Researcher: The target is (2E)-enoyl-[ACP] glycyltransferase from Corynebacterium, possibly just one domain of it: MTGKLAFRPGDDLFDRAVEPYRSKNSVYLRSCEMIDSDGDTFTTVGQFRIGESCYIDDTGHFNAAEFVISYNQLMYTSLAAAVSEWNIQFFSGWTPGDFWRRQLPDVLIQELWSRYSRPINARAFTGRFRVEGTDTSRTDRGILKLRTSVEFTDDNGGRARGTVLLALTNIPRSSGR

The starting design is a 64-residue minibinder: SAEREYDEFIASGQYVVPPIHAMTQKLIRALNDAEGDPALRARLKAMIDRLNELNDEADERERQ

Predicted structure:
């Protein structure tokens, strides 16, 4: 069990991880920090603000689209930092460049489940992302799977949660066990 | 107004999850529009808290 110290990604790393969203007016993630880690598992917390929907007139709702966009931004930032800064064990052998080349073409959602238990205020909410475990059974074929979870909450008791099975494809040749 | 709609919803007694969520979303919009009015914001938050309680009870009934 690691300590309770919060770790934030470097500013340059954070900016790069969310850069694909800037031209779409859809950068929702405002901060990220790791709050615990243990070998292959770790948890990050992100703060989010959605000023206006990027795809529809503003409903005020936190819907499935907001869930996935928010999950992806927290997930991308968390994984980039896990490679570059946090020495997470299942990324042993990865370089930061290995992650950046793969961020868009090689981080795939294989399965997603979500539940929207109480409405969330999209103007200000928190996400907790966790890598729960890994599946290395396909690494000889260049595939590493991550079982992940996320929970979004706000200051008014709003809550949405889910699980996402990620498939990282074309992984670096010297990585993974 | 959102507060009048809330009172009507409470009086209706029809507490199932989708209508509770719809009313909660209306209160959230009102809360976001109530910047600078602390008394109104406090009332809206109390209404949201009440709806969250009703939601938990309704959700529990639906799982049984």
């Amino acid at each position: 069990m690691t300590g309770k110290l919060a770790f934030r990604p470097g500013d340059d790393l954070f900016d790069r991880a969310v850069e694909p969203y800037r031209s779409k007016n859809s950068v929702y993630l405002r901060s990220c920090e790791m709050i615990d880690s243990d070998g292959d598992t770790f948890t990050t917390v992100g703060q989010f603000r959605i000023g206006e929907s990027c795809y529809i007139d503003d409903t005020g709702h936190f819907n499935a689209a907001e869930f996935v966009i928010s999950y992806n931004q927290l997930m991308y930032t968390s994984l980039a930092a896990a490679v570059s800064e946090w020495n997470i064990q299942f990324f042993s052998g990865w370089t930061p460049g290995d992650f950046w080349r793969r961020q868009l073409p090689d981080v795939l959602i294989q399965e997603l489940w979500s539940r929207y238990s109480r409405p969330i205020n999209a103007r200000a909410f928190t996400g907790r992302f966790r890598v729960e475990g890994t599946d290395t059974s396909r690494t000889d074929r260049g595939i590493l799977k991550l079982r992940t979870s996320v929970e979004f909450t706000d200051d008014n008791g709003g809550r949405a949660r889910g699980t996402v099975l990620l498939a990282l494809t074309n992984i670096p040749r010297s990585s993974g066990r | 107004s959102a507060e009048r709609e809330y009172d009507e919803f409470i009086a209706s007694g029809q507490y199932v999850v989708p209508p509770i969520h719809a009313m909660t979303q209306k209160l959230i919009r009102a809360l976001n529009d109530a910047e600078g009015d602390p008394a109104l914001r406090a009332r809206l938050k109390a209404m949201i808290d009440r709806l969250n309680e009703l939601n938990d009870e309704a959700d529990e009934r639906e799982r049984q």

Where do the two meet?

Modeller: All structures and outcomes here come from computation rather than measurement. The target's site centres on a strand from Arg115 to Arg118 and the following loop, which carries Pro119, Asn121 and Arg123. Loops around its His61 and Asn156 complete the surface.

Binder helix 2 gathers His21, Thr24, Gln25 and Ile28 around target Pro119. Helix 3 makes more polar contacts: its Asn52 and Asn55 hydrogen-bond to the target backbone, while its Asp56 and Asp59 pair with the strand's arginines. Each variant is compared with the reference, the best design so far.

Researcher: What happens with Ile28Leu, Asp56Arg and Asp59Ala?

Modeller: The combination is predicted to weaken binding, and no reliable pose emerges. In the reference, binder Ile28 rests against target Pro119 and Asn121, while Asp56 and Asp59 form salt bridges with target Arg118 and Arg115, respectively. Removing both acids and adding a positive charge plausibly suits this basic strand poorly, though no substitution is isolated.

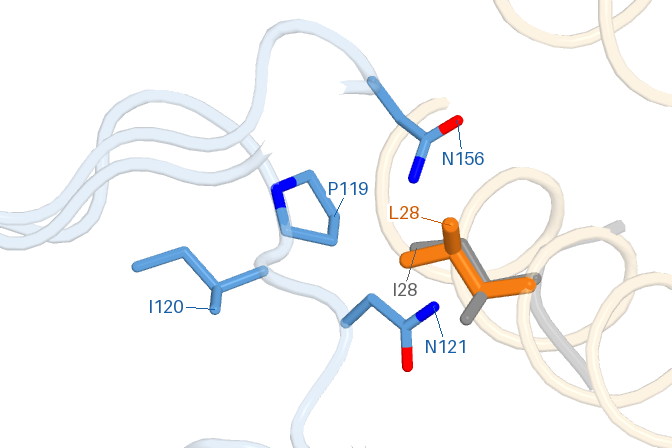
Ile28Leu is shown with the old side chain in gray, the new one in orange, and target Pro119, Ile120, Asn121 and Asn156 in blue. These views use one predicted model apiece and draw its polar contacts as dashes; only those that persist from model to model count as bonds in the text.

Researcher: And Ile28Met, Asp56Glu and Asp59Tyr?

Modeller: This variant also scores below the reference and cannot be placed with confidence. Glutamate keeps the charge but lengthens the side chain, tyrosine cannot form the salt bridge with target Arg115, and methionine trades a branched shape for a flexible one. Any of these could contribute.

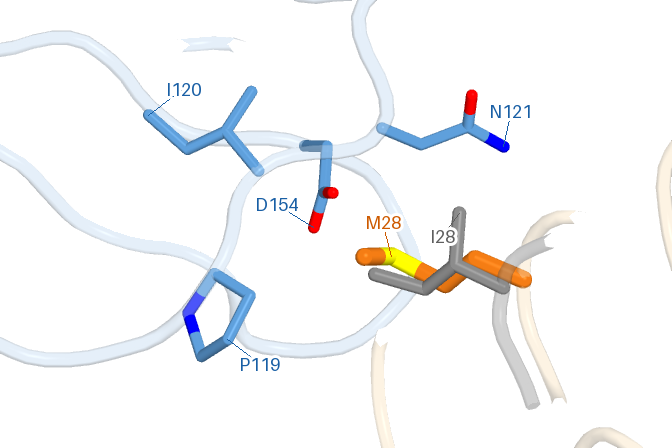
Ile28Met is shown with target Pro119, Ile120, Asn121 and Asp154.

Researcher: What about His21Gln with Gln25Leu?

Modeller: Predicted affinity is essentially unchanged, so neither is kept. Like histidine, binder Gln21 hydrogen-bonds to the backbone of target Ser117 and touches Pro119. Binder Leu25 loses the hydrogen bond to target His61 but still lies against that residue and Pro119, suggesting that this bond is dispensable.

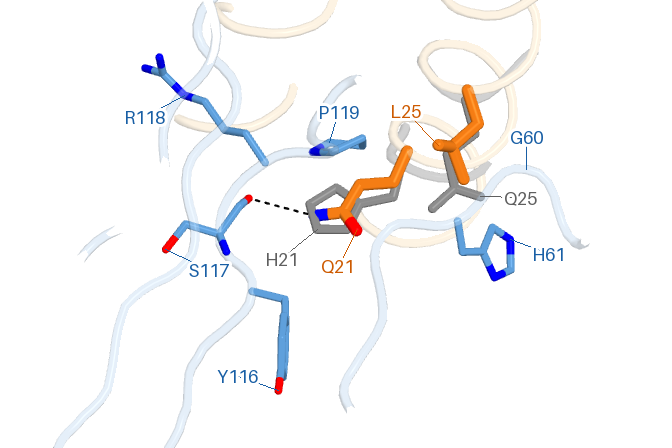
His21Gln and Gln25Leu appear with target residues including His61, Ser117 and Pro119.

Researcher: How does Asn52Gln fare?

Modeller: It is predicted to impair binding. Both amides lie against target Arg118 and hydrogen-bond to the backbone of target Asn156, so the contacts do not explain the loss. The extra methylene may make the same interactions harder to accommodate.

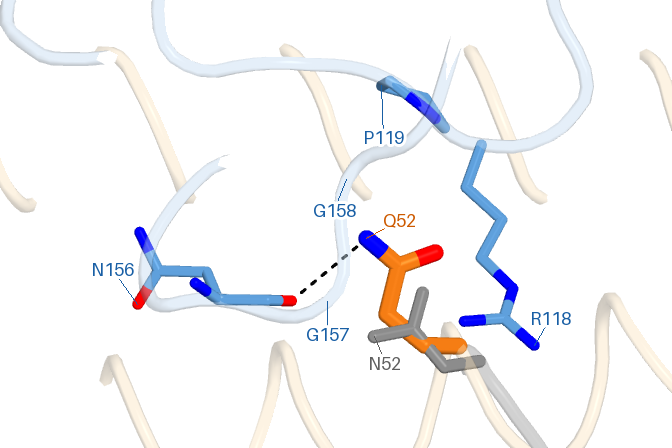
Asn52Gln appears with target residues including Arg118, Asn156 and Gly157.

Researcher: What does Gln25Tyr do?

Modeller: It is predicted to strengthen binding, and this variant becomes the reference. Tyrosine gives up the hydrogen bond to target His61, stays against His61 and Pro119, and gains a hydrogen bond to the backbone of target Phe62. Its ring probably offers a broad packing surface while holding the hydroxyl within reach of that backbone.

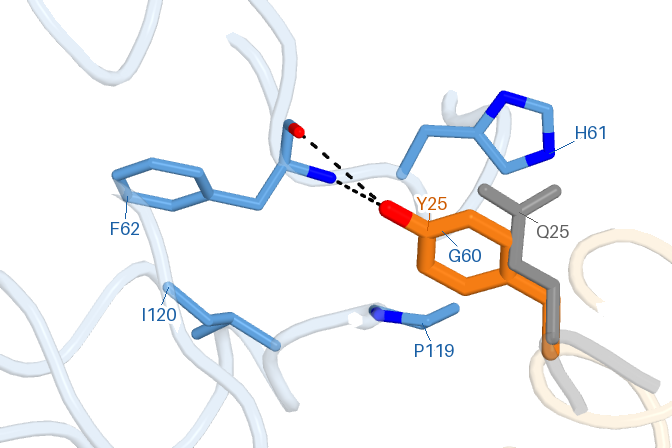
Gln25Tyr is shown with target Gly60, His61, Phe62, Pro119 and Ile120.

Researcher: And Pro19Lys with Thr24Ile?

Modeller: Predicted affinity increases, and both are carried forward. Binder position 24 contacts target Pro119 before and after, but isoleucine may suit that nonpolar ring better. Position 19 has no lasting target contact either way, although replacing proline could affect helix 2. Elsewhere, binder Lys45 gains a hydrogen bond to target Asn156, and binder Arg63 no longer lies near the like charge of target Arg161. The two substitutions' contributions cannot be separated.

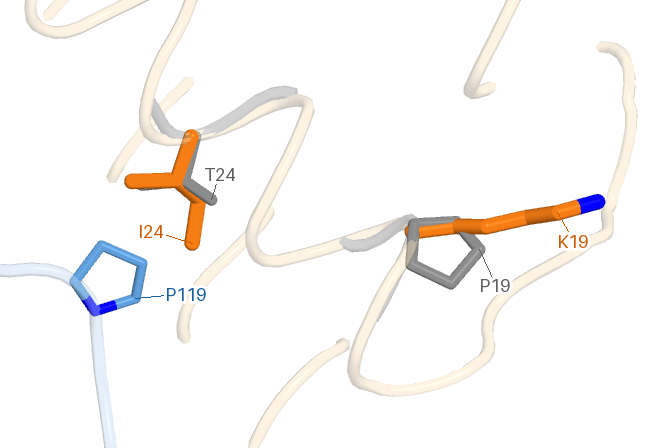
Thr24Ile and Pro19Lys are shown with target Pro119.

Researcher: What comes of Leu31Phe, Asn55Asp and Arg63Gln?

Modeller: Together they score below the reference. Binder position 55 exchanges its hydrogen bond to the target Ser117 backbone for a salt bridge with target Arg118, which also gains a bond to the backbone of binder Asn52. Binder Phe31 grazes target Asn121 where leucine grazed Asn156. Gln63 removes a like charge near target Arg115, yet binder Asp59 loses its salbridge with that arginine. The new interactions apparently do not repay the losses.

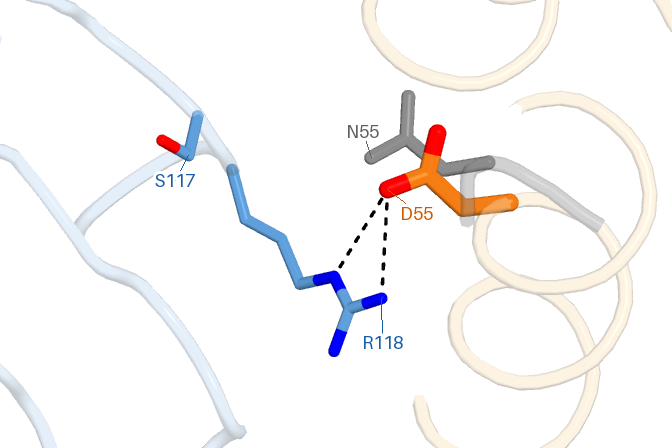
Asn55Asp appears with target Ser117 and Arg118.

Researcher: What about Tyr25Phe and Arg29Lys?

Modeller: The pair is predicted to weaken binding. Phenylalanine still sits against target His61 and Pro119 but lacks the hydroxyl to bond with the Phe62 backbone. Binder Arg29 hydrogen-bonds to the backbone of target Thr59, whereas lysine finds no stable partner. Either loss could be responsible.

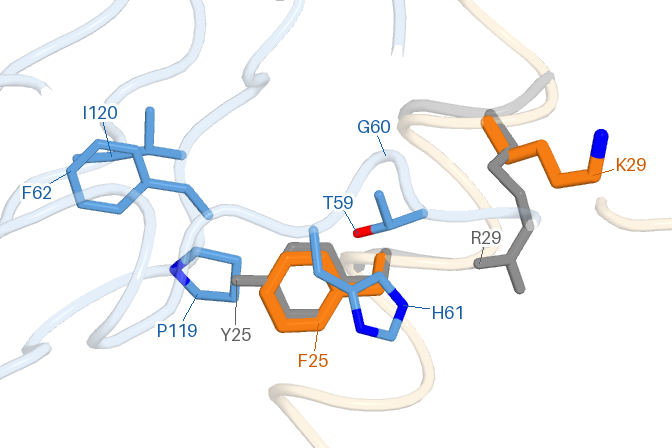
Tyr25Phe and Arg29Lys appear with target residues including Thr59, His61, Phe62 and Pro119.

Researcher: How do Asp56Glu and Arg63Lys compare?

Modeller: Predicted affinity decreases. Both preserve charge, but neither new side chain holds a target contact. Lys63 avoids the close approach to target Arg115, while Glu56 loses the salt bridge with target Arg118. That lost bridge is the likelier cause, suggesting that the acid's length matters.

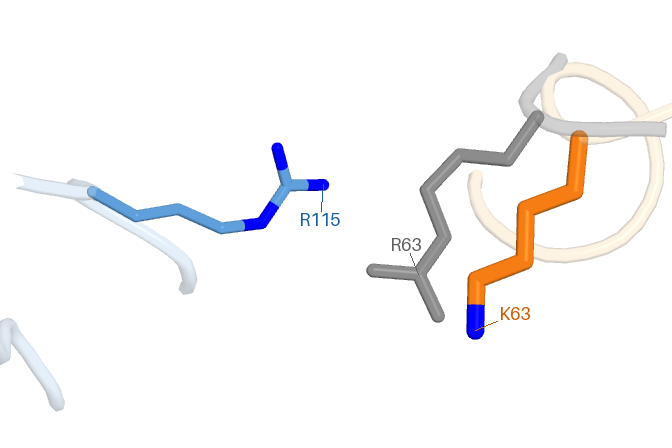
Arg63Lys is shown with target Arg115.

Researcher: And Arg4Asp with Met47Gln?

Modeller: The variant scores about level with the reference, which stays. These binder positions, in helices 1 and 3, make no persistent target contact before or after.

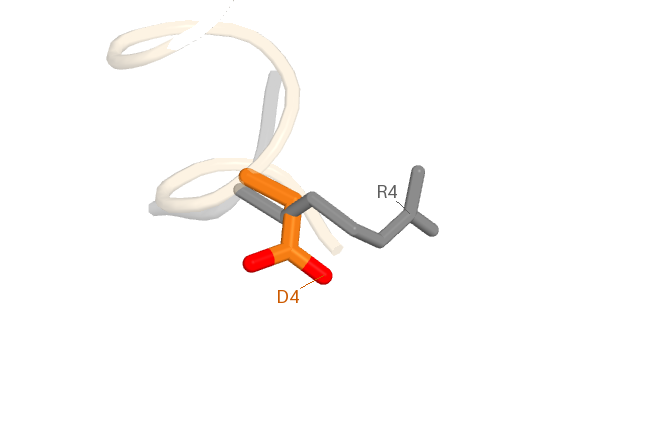
Arg4Asp is shown with no target residue near enough to draw.

Researcher: What happens with Tyr25Gln?

Modeller: The reversion is predicted to impair binding. Glutamine still touches target His61 but loses the Pro119 packing and the bond to the Phe62 backbone. This single substitution supports tyrosine's value without separating the roles of its ring and hydroxyl.

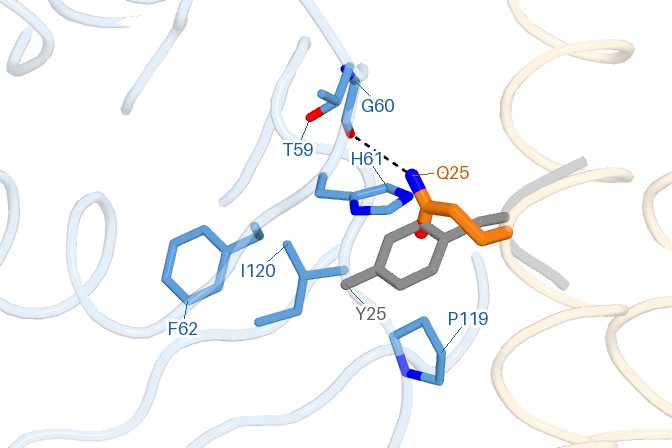
Tyr25Gln appears with target residues including His61, Phe62 and Pro119.

Researcher: What does Leu31Ile do?

Modeller: Predicted binding stays much the same, and the substitution is not adopted. Either side chain only brushes target Asn156. Binder Ile48 gains packing against that residue, with no evident benefit.

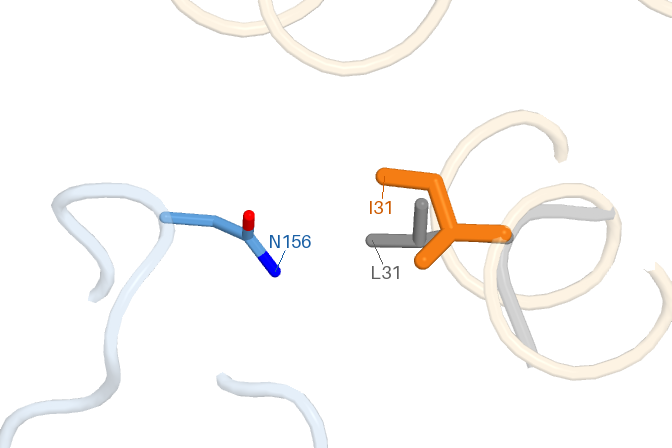
Leu31Ile is shown with target Asn156.

Researcher: And Glu53Val?

Modeller: It scores on a par with the reference and is left out. Binder position 53 stays clear of lasting target contacts, and a new contact between binder Tyr25 and target Gly60 makes no apparent difference.

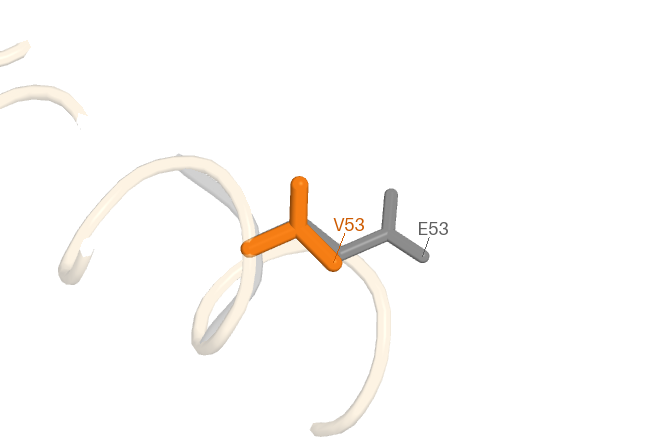
Glu53Val appears with no target residue close enough to draw.

Researcher: How about Ile24Val, Arg29Val and Lys45Asp?

Modeller: Predicted affinity decreases sharply, and the variant has no dependable pose. Val24 offers less surface to target Pro119, and Val29 cannot reproduce arginine's bond to the target Thr59 backbone. Asp45 replaces the lysine that bonds to target Asn156 and might be repelled by neighbouring Asp155. All of these explanations are inferred from the reference structure.

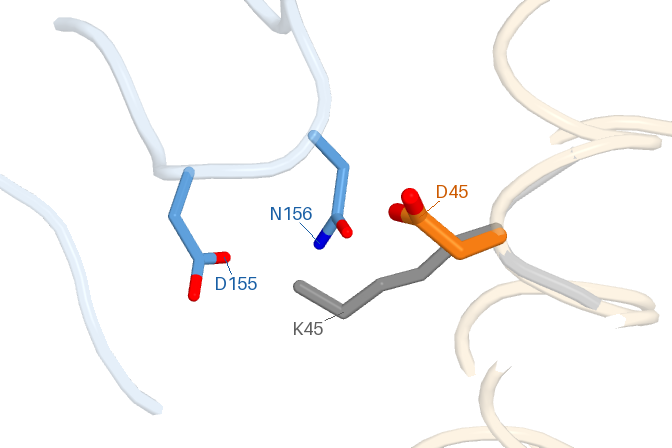
Lys45Asp is shown with target Asp155 and Asn156, with the variant laid onto the reference pose.

Researcher: What is the effect of Ile28Ser?

Modeller: It is predicted to weaken binding greatly. Isoleucine nestles against target Pro119 and Asn121, whereas serine scarcely reaches Asn121. The hydrogen bonds from binder Arg29 to target Thr59 and from binder Lys45 to target Asn156 also disappear. Nonpolar bulk here probably helps seat the wider interface.

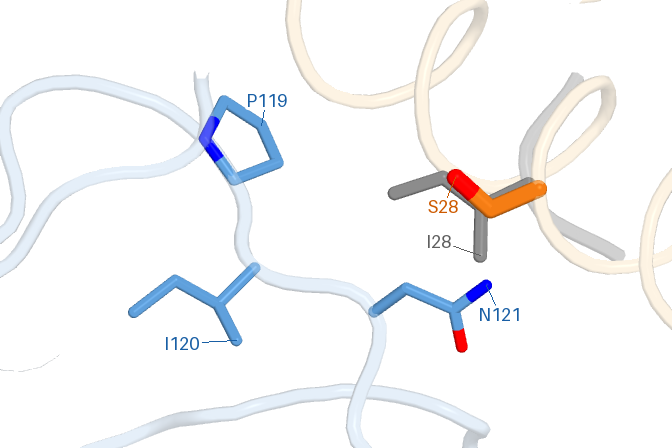
Ile28Ser appears with target Pro119, Ile120 and Asn121.

Researcher: And Asn52Ser?

Modeller: That scores far below the reference. Serine only skims target Arg118 and Asn156, losing asparagine's packing and backbone hydrogen bond, and binder Lys45 loses its bond to Asn156 too. Since the longer glutamine also falls short, asparagine seems to have the reach this spot needs.

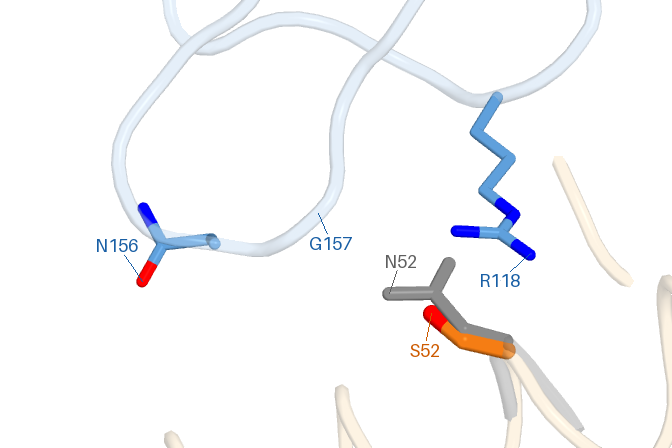
Asn52Ser is shown with target Arg118, Asn156 and Gly157.

Researcher: What about Glu8Arg?

Modeller: Predicted affinity holds about steady, so the reference stands. Neither side chain on binder helix 1 engages the target consistently, which probably explains why reversing the charge is tolerated.

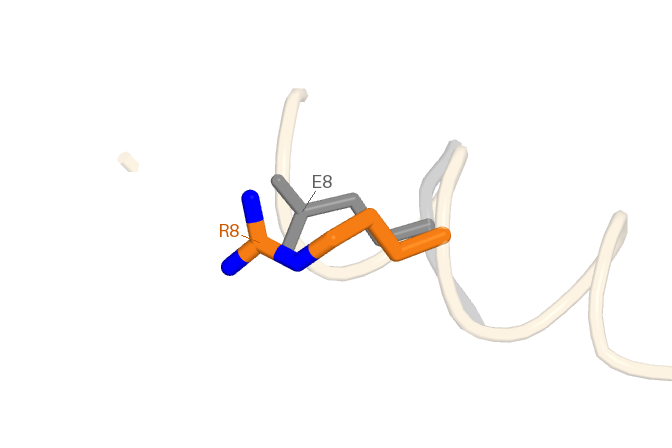
Glu8Arg is shown with no target residue within drawing range.

Researcher: What happens with Leu31Ile, Ile48Gln and Asp49Ala?

Modeller: The combination is predicted to improve binding, and all three are kept. Binder Ile48 only grazes target Asn156, but Gln48 both rests against it and hydrogen-bonds to it. Ala49 lightly touches Asn156 where aspartate had no regular contact, while position 31 loses its faint one. Binder Lys45 now lies against Asn156 and bonds through its own backbone in place of the earlier hydrogen bond. Binder Arg29 loses its bond to target Thr59, so that bond appears nonessential.

Gln48 is a plausible source of the gain, since its amide complements an asparagine and Leu31Ile alone is neutral, but no variant isolates it.

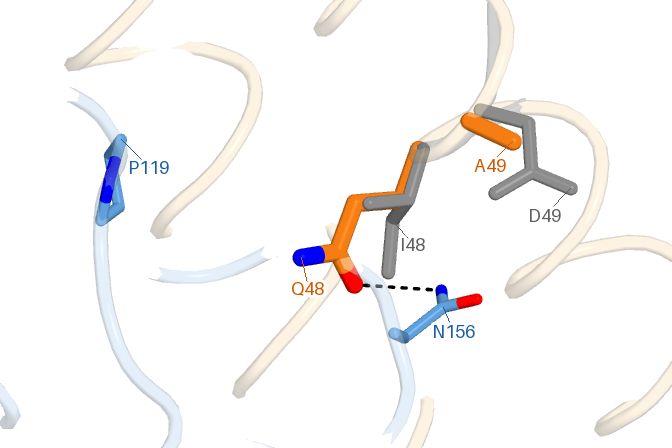
Ile48Gln and Asp49Ala appear with target Pro119 and Asn156.

Researcher: Which design is best overall?

Modeller: The one carrying Pro19Lys, Thr24Ile, Gln25Tyr, Leu31Ile, Ile48Gln and Asp49Ala, which scores far above the start and has a confidently predicted interface: SAEREYDEFIASGQYVVPKIHAMIYKLIRAINDAEGDPALRARLKAMQARLNELNDEADERERQ

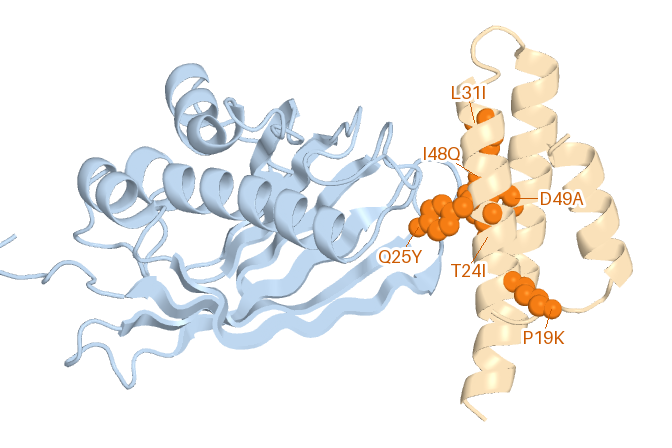
The whole final complex is shown with the target in pale blue, the binder in pale orange, and side chains that differ from the start as orange spheres.

Researcher: What does this target want from a binder?

Modeller: On helix 2, the predictions favor substantial nonpolar surface around target Pro119. The clearest cases are binder Ile28 and Tyr25, which also bonds to the target Phe62 backbone; Ile24 has support only in combination. Position 21 reaches the target Ser117 backbone with histidine or glutamine. Binder Asn32 bonds to target Asn121 but is never varied.

On helix 3, they favor polar side chains of suitable length. Binder Asn52 and Asn55 bond to the target backbone, while Asp56 and Asp59 meet target Arg118 and Arg115. Binder Gln48 and Lys45 engage target Asn156, with the lysine also forming a salt bridge to target Asp155.

They disfavor serine at binder positions 28 or 52, and glutamine in place of Tyr25 or Asn52. Combined substitutions also caution against disturbing Asp56 and Asp59 or making position 45 acidic. Binder positions 4, 8, 47 and 53 tolerate the substitutions tried but offer no predicted gain.